Biochemist: How does a binder grip a mostly helical surface where alanines and leucines offer nonpolar contact, but the acids and amides among them need water or a polar partner?

The target is a BON domain-containing protein from Gammaproteobacteria, possibly just one domain of it: MNINQDVTTALLADNELKHFDITAVSTKGDLRLTGEVDNQSQINQALLLAEAVTGVKTIHNELTVKR

The starting design is a 94-residue minibinder: SEEEALRRFLFRLAKRAAKFIIRRAKEASGSLSESMIKLKELVEKVEGEEEESEETREELIEILEEIKEELKDKPEEYDLLRYYVESLINFLKQ

In silico complex, binder last:
Amino acid sequence: MNINQDVTTALLADNELKHFDITAVSTKGDLRLTGEVDNQSQINQALLLAEAVTGVKTIHNELTVKR
Amino acid sequence: SEEEALRRFLFRLAKRAAKFIIRRAKEASGSLSESMIKLKELVEKVEGEEEESEETREELIEILEEIKEELKDKPEEYDLLRYYVESLINFLKQ
């Protein structure tokens, strides 16, 4: 099971999120998301998809909305 | 095929996202509304299925839209739940 790969695959499958350079790095189910998106809705979408990946225990959300 | 594998992965992802939403709703209110029970029952019905049918996708969207409407007037503590419901709807519609 590769949590980083599964999260990356989920984000790349999303028609909006695939266009952003979102970095997902996990250690023992502790996931860190970094990057810039265009609005809060996109952050919420990324968080939902990450929560849905098997093995993700906690998410450190470092996503920001760029201006 | 790789395309079929991706679709199966995304269907599993959608089912798990729905389960996460159900869990958050129960934590927020202590019980499940009728529409949340419908969502739970649909997810349980398709738990063992690897292929998403168009009918299942449409039914999921319909139930989630009902949940969205139920949450519309709920207080601020439901904000995150509203966001997750909307996000899953958008994911399924793409």
């Amino acid at each position: 099971m590769n949590i980083n790969q599964d999260v990356t695959t989920a984000l790349l499958a999303d028609n909006e999120l695939k266009h952003f350079d979102i970095t997902a790095v996990s250690t023992k189910g502790d996931l860190r998301l970094t990057g810039e998106v265009d609005n809060q809705s996109q952050i919420n979408q990324a968080l939902l998809l990450a929560e849905a990946v098997t093995g993700v225990k906690t998410i450190h959300n470092e996503l920001t909305v760029k201006r | 095929s790789e395309e079929e594998a991706l679709r199966r992965f995304l269907f599993r992802l959608a089912k798990r996202a729905a389960k996460f939403i159900i869990r958050r709703a129960k934590e927020a209110s202590g019980s499940l509304s009728e529409s949340m029970i419908k969502l739970k029952e649909l997810v349980e019905k398709v738990e063992g299925e690897e292929e998403e049918s168009e009918e299942t996708r449409e039914e999921l969207i319909e139930i989630l839209e009902e949940i969205k409407e139920e949450l519309k007037d709920k207080p601020e503590e439901y904000d995150l739940l509203r966001y997750y419901v909307e996000s899953l709807i958008n994911f399924l519609k793409q």

Structural biologist: It approaches with its first and fourth helices. All the structures and binding effects we discuss, however plausible, are computed rather than measured.

Biochemist: The first step is L6E+L10W+A17Q. What do those binder residues touch, and what happens?

Structural biologist: L6 grazes target T9, while L10 and A17 rest on target A13 and L48, respectively. The variant is predicted to bind much worse and cannot be placed reliably. Larger side chains may crowd the interface, but no single substitution can be blamed.

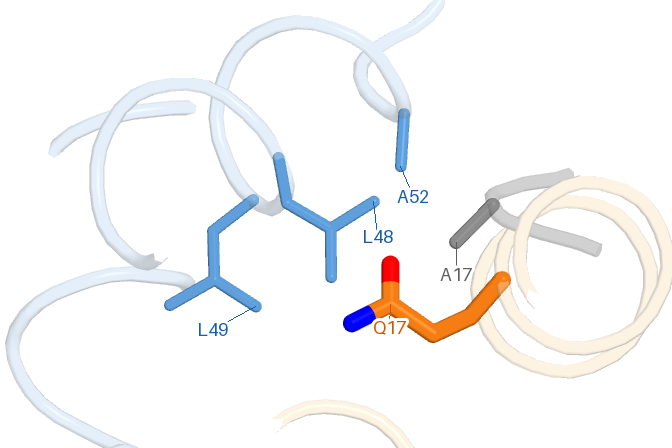
A17Q near target L48, L49 and A52, with the old side chain gray, the new one orange and target residues blue. In every panel, a dashed line is a polar contact in that particular model; some don't hold up in repeat predictions, and the text doesn't count them.

Biochemist: What about L10R+D73K+S87T?

Structural biologist: L10 meets target A13, S87 meets target Q45, and loop residue D73 has no lasting partner. The modelled interface deteriorates sharply. R10 hydrogen-bonds to the target's A13 backbone as binder Q94 loses its bond there, and T87 adds target L48. Contacts with target V53 and T54 disappear, suggesting a shifted fit.

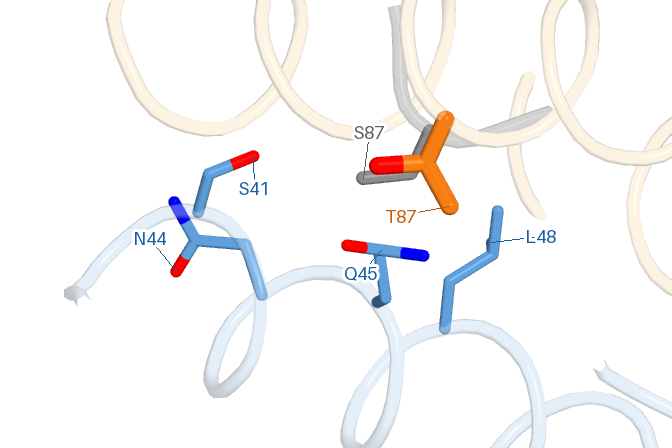
S87T beside target S41, N44, Q45 and L48.

Biochemist: And S87A alone, removing the hydroxyl beside target Q45?

Structural biologist: Predicted binding is about the same, so serine stays. Alanine touches target Q45 and L48, and the hydroxyl seems dispensable here.

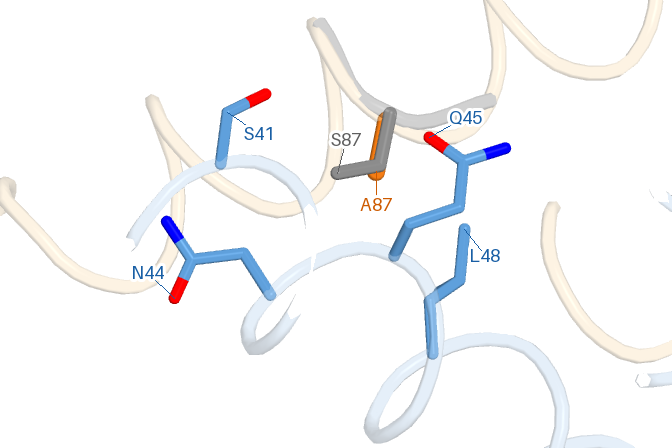
S87A with target S41, N44, Q45 and L48.

Biochemist: What does F9R+R16V+Y83V disturb?

Structural biologist: F9 covers target D6, T9 and A10. R16 lies against target A52 and T54, bonding to the former's backbone, and Y83 meets target N44. This is expected to be a much weaker binder. No dependable arrangement emerges, perhaps because several supports change at once.

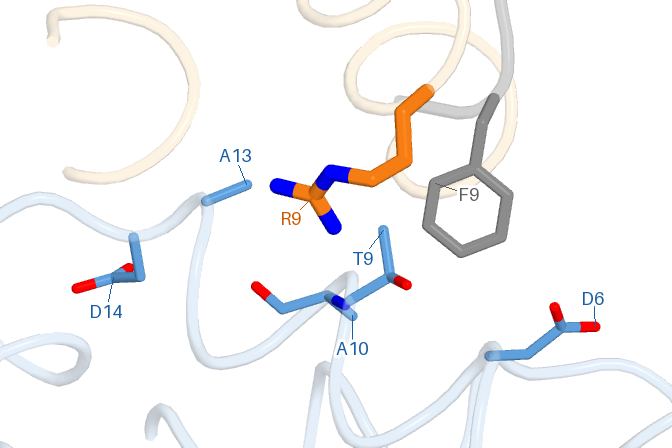
F9R, overlaid on the earlier pose, near target D6, T9, A10, A13 and D14.

Biochemist: How does F20Y+L88A+Q94R fare?

Structural biologist: F20 rests on target L48 and E51, and L88 brushes that leucine. Terminal Q94 touches target D14 and N15 and bonds to the backbone of target A13 and N15. Predicted binding is far worse, with a placement too uncertain to show why.

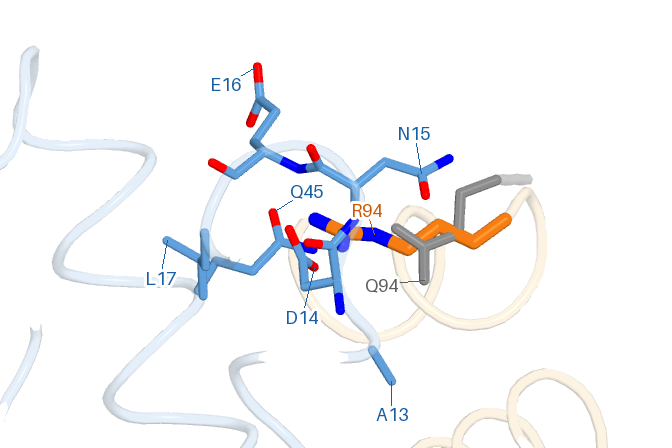
Q94R, overlaid on the earlier pose, near target A13, D14, N15 and E16.

Biochemist: Then F20V+R24K, both in the first helix?

Structural biologist: F20 has those contacts with target L48 and E51, while R24 has no steady partner. The modelled interface improves, and this becomes the working design. V20 keeps both contacts, K24 just reaches target E51, and binder R23 forms a salt bridge with it. Removing the ring may open access to the acid, though neither substitution is tested alone.

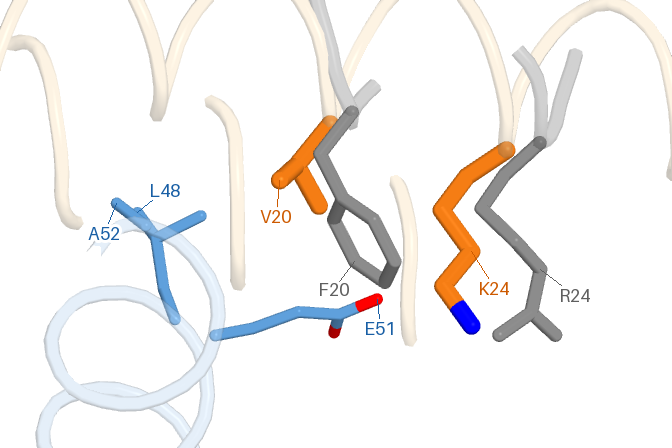
F20V+R24K beside target L48, E51 and A52.

Biochemist: What about L10R by itself, replacing the leucine on target A13?

Structural biologist: It is expected to be a stronger binder and is carried forward. R10 hydrogen-bonds to the target's A13 backbone, and binder L6 and F9 gather on that alanine, although some contacts elsewhere go. Arginine plausibly suits an exposed carbonyl. The earlier loss with L10R therefore probably reflects its companions or the different background.

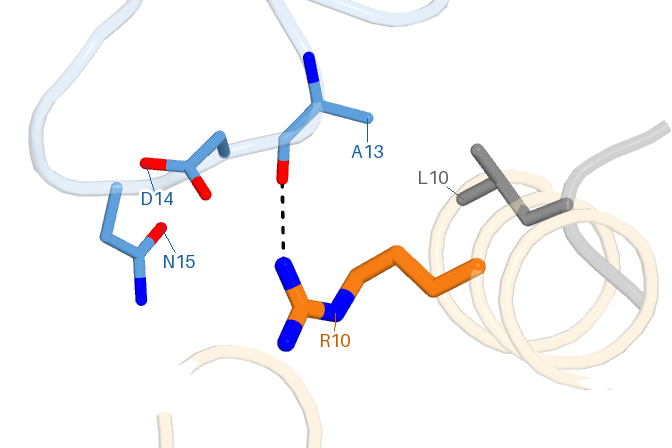
L10R beside target A13, D14 and N15.

Biochemist: Next is L13V+Y84H+S87T.

Structural biologist: L13 now touches target A10 and L49. Y84 lies on target L47 and L48 and bonds to target E51, and S87 meets target Q45 and L48. The variant is predicted to bind much worse. V13 scarcely reaches the surface, H84 retains only target L48, and T87 keeps serine's partners. The shorter side chains may leave the interface underfilled.

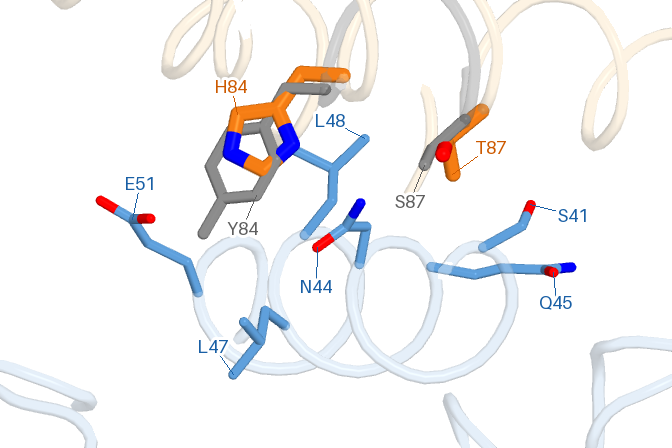
Y84H+S87T near target N44, Q45, L47, L48 and E51.

Biochemist: Binder L88 only brushes target L48. What does L88K do?

Structural biologist: The modelled interface deteriorates severely, leaving no reliable docking. Leucine may support the binder's own helix packing, or lysine may bring charge into nonpolar surroundings. A sparse contact need not mark a freely changeable position.

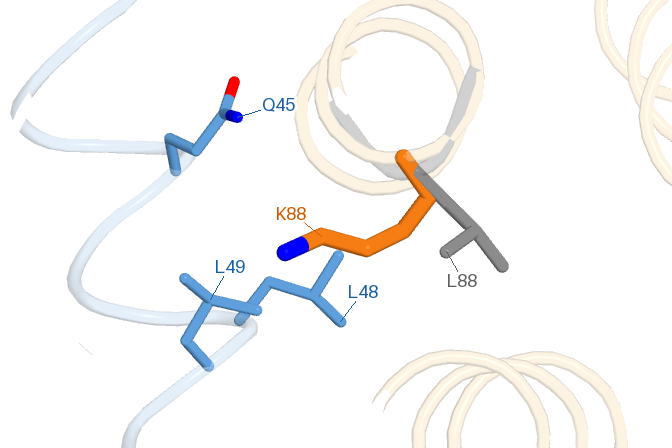
L88K, overlaid on the earlier pose, near target Q45, L48 and L49.

Biochemist: And F9L+R16K+Y83N?

Structural biologist: F9 spans target T9, A10 and A13, R16 touches target A52, and Y83 meets target N44. This is predicted to bind better and becomes the working design. L9 keeps target A13, N83 keeps target N44, and K16 retains its contact while adding a hydrogen bond to target T54. That bond may help, but the credit cannot be divided. Neither aromatic ring appears essential.

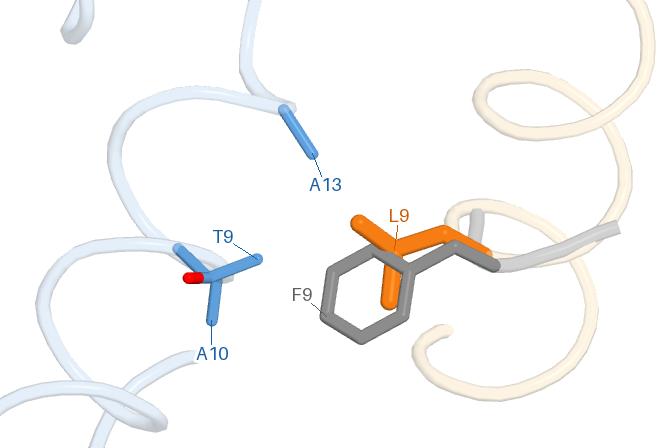
F9L beside target T9, A10 and A13.

Biochemist: What happens with N83Q+F91L+Q94Y?

Structural biologist: N83 touches target N44, F91 lies against target D14 and L49, and Q94 bonds to target D14 and the N15 backbone. This is expected to be a far weaker binder. Q83 keeps its partner, but L91 makes only glancing contacts, and Y94 has just a bond from its backbone to target N15. The binder's end probably loses both packing and polar support.

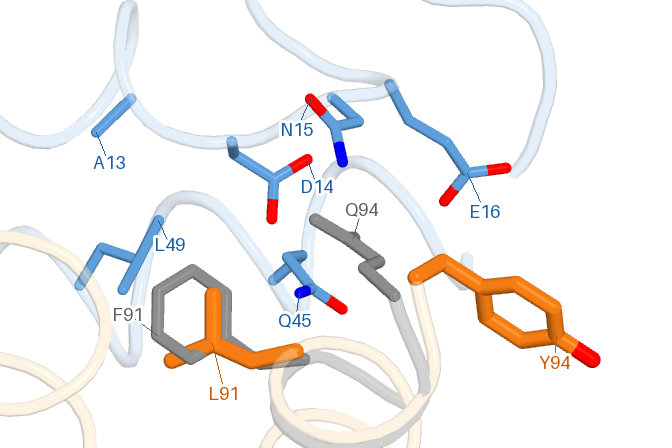
F91L+Q94Y near target D14, N15, Q45 and L49.

Biochemist: Back in the first helix, what about R10Y+K16M+V20Y?

Structural biologist: R10 and K16 bond to target A13 and T54, and V20 sits against target E51 and A52. The modelled interface deteriorates greatly, with no trustworthy placement. Losing two charged donors and restoring bulk at binder position 20 could both contribute.

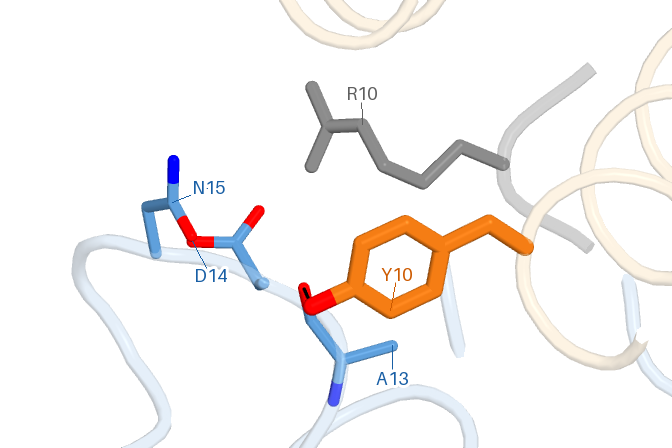
R10Y with target A13, D14 and N15.

Biochemist: Y84S replaces the tyrosine that covers target L47 and L48 and bonds to target E51. What follows?

Structural biologist: Predicted binding is essentially unchanged, and the working design keeps tyrosine. Serine only skims target L48 and E51, so the contacts do not explain this tolerance.

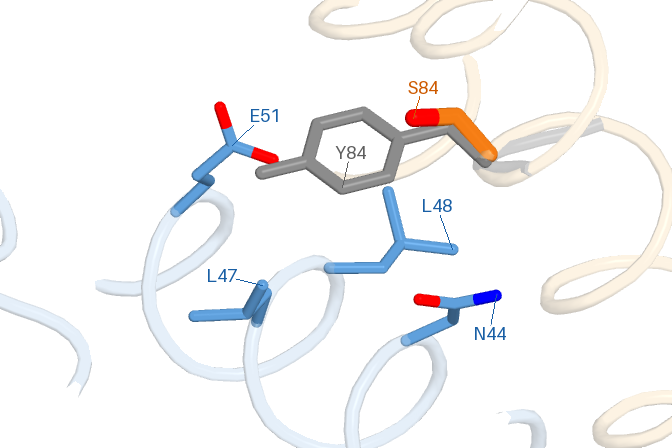
Y84S near target N44, L47, L48 and E51.

Biochemist: The next step is L13F+V20H+S87T.

Structural biologist: L13 rests on target A10, and V20 on target E51 and A52. S87 touches target Q45 and L48, hydrogen-bonding with the glutamine. The variant is predicted to bind much worse, and its position is unresolved. All three side chains grow, which may hold the helices off the surface.

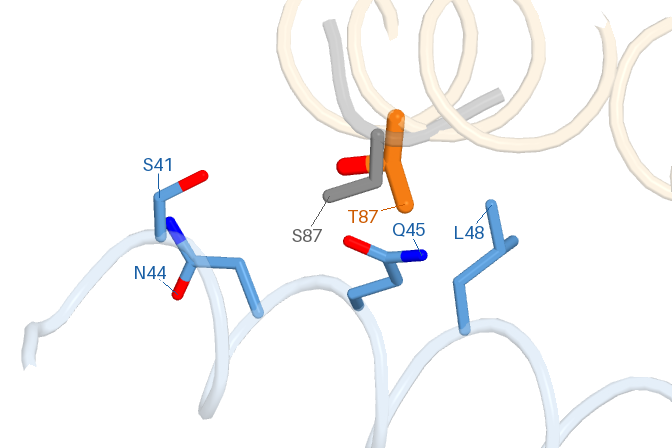
S87T among target S41, N44, Q45 and L48.

Biochemist: And R10L+L13R+L88N?

Structural biologist: R10 bonds to the target's A13 backbone, L13 meets target A10, and L88 grazes target L48. This is expected to be a much weaker binder, without a convincing arrangement. Removing a donor while making two nonpolar positions polar probably mismatches the surface.

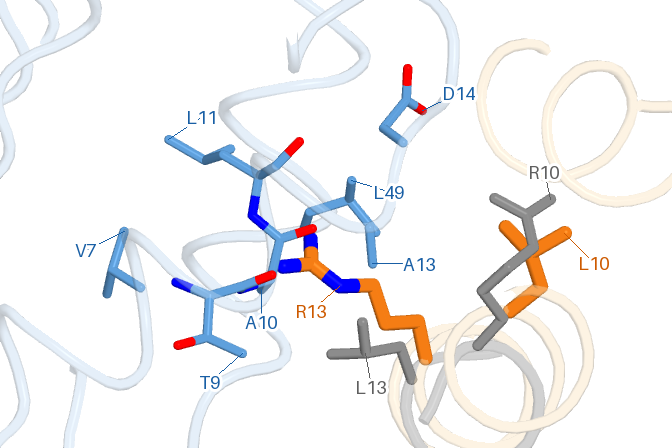
R10L+L13R, overlaid on the earlier pose, near target A10, A13, D14 and L49.

Biochemist: What does S87L do, where serine sits against target Q45 and L48?

Structural biologist: The modelled interface deteriorates sharply. Leucine touches target N44 and Q45 without serine's hydrogen bonds, and binder Y84 loses target L47. Since alanine is tolerated in the starting design, excess bulk is a likelier cause than the missing hydroxyl.

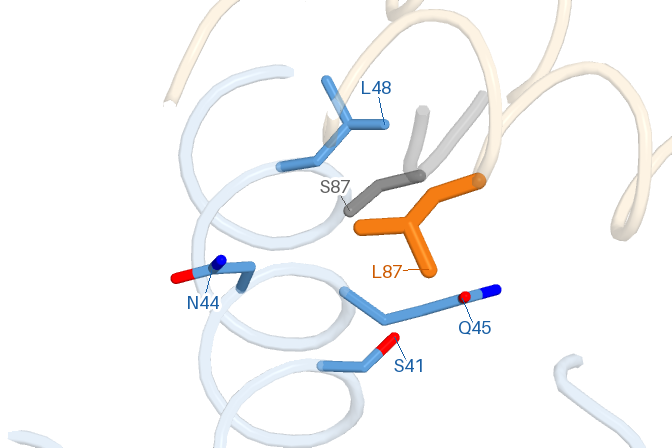
S87L beside target S41, N44, Q45 and L48.

Biochemist: How about L6E+L13G+N90L?

Structural biologist: L6 and L13 cover target A13 and A10, while N90 skims target S41 and Q45. The variant is predicted to bind far worse. E6 and G13 lose steady contact, L90 remains marginal, and binder K16 loses its bond to target T54. Lost nonpolar packing is a likely cause, and glycine may also loosen the helix.

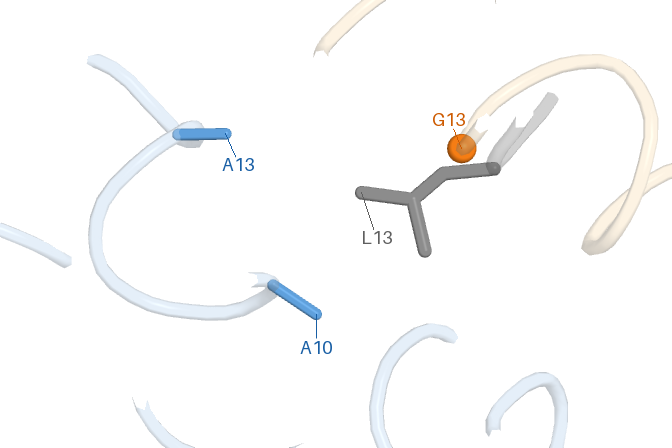
L13G near target A10 and A13.

Biochemist: What of F91H+Q94Y?

Structural biologist: F91 lies on target D14 and L49, and Q94 bonds to target D14 and N15. This is expected to be a weaker binder. H91 keeps target L49 and bonds to target D14, while Y94 bonds only to target N15, through its own backbone. The loss is smaller than with N83Q+F91L+Q94Y, perhaps because histidine preserves a ring and supplies a polar contact.

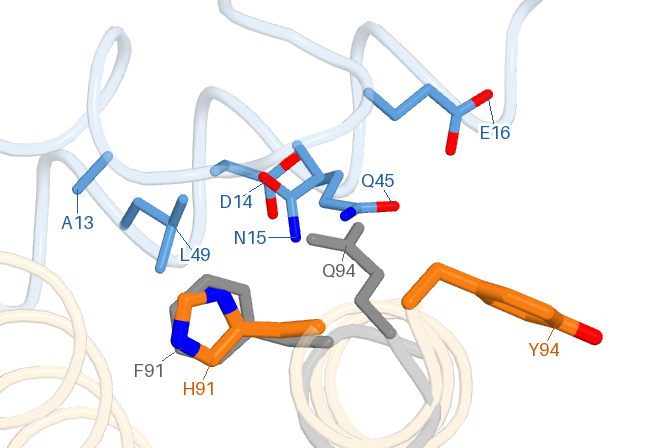
F91H+Q94Y near target D14, N15, Q45 and L49.

Biochemist: And L13V+K24T+L88M?

Structural biologist: L13 touches target A10, K24 now forms a salt bridge with target E51, and L88 brushes target L48. The modelled interface deteriorates. V13 and M88 keep their partners, but the salt bridge goes, as do the hydrogen bonds from binder K16 and Y84. Those polar losses may account for the decline.

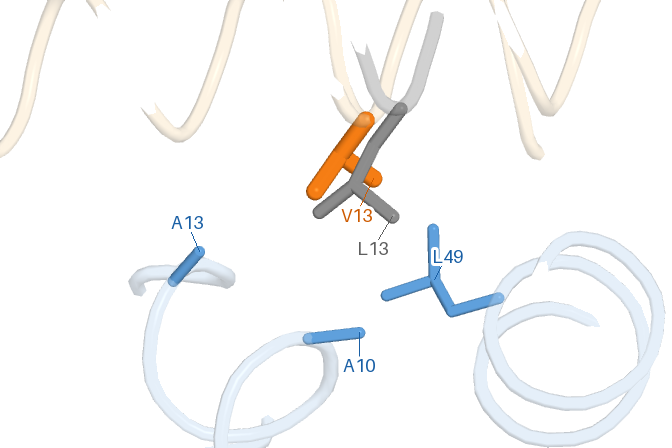
L13V beside target A10, A13 and L49.

Biochemist: Which design comes out best?

Structural biologist: The one carrying F9L+L10R+R16K+F20V+R24K+Y83N. It is predicted to bind far better than the start, with a confidently modelled interface.

Its sequence is: SEEEALRRLRFRLAKKAAKVIIRKAKEASGSLSESMIKLKELVEKVEGEEEESEETREELIEILEEIKEELKDKPEEYDLLRNYVESLINFLKQ

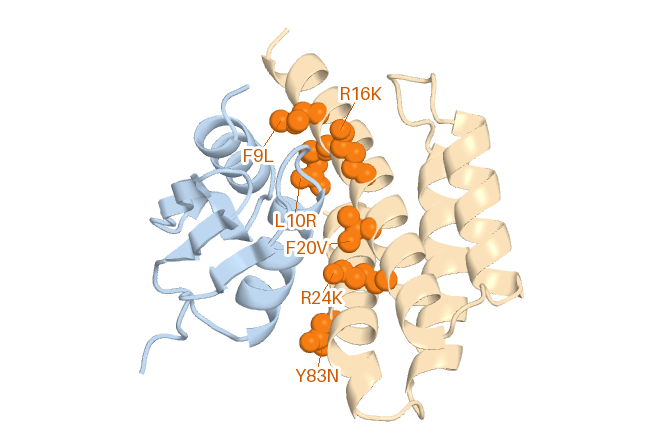
The final complex, with the target pale blue, the binder pale orange and side chains that differ from the start as orange spheres.

Biochemist: So what does this target want from a binder?

Structural biologist: The predictions favor moderate nonpolar side chains over the target's alanines: binder L6 and L9 on target A13, L13 on target A10, and V20 on target A52, with small A17 facing target L48. Around them they favor hydrogen-bond donors and positive charge: binder R10 for the target's A13 backbone, K16 for target T54, and R23 and K24 for target E51. Only R10's benefit is isolated.

Along the binder's fourth helix and tail, they favor a small residue at 87, a nonpolar one at 88, F91 against target D14 and L49, and Q94 bonding to target D14 and N15. Binder positions 83 and 84 can do without rings. The clearest things to avoid are bulk at 87 and lysine at 88. Combined substitutions also argue, less directly, against rings at 20 and against replacing L13.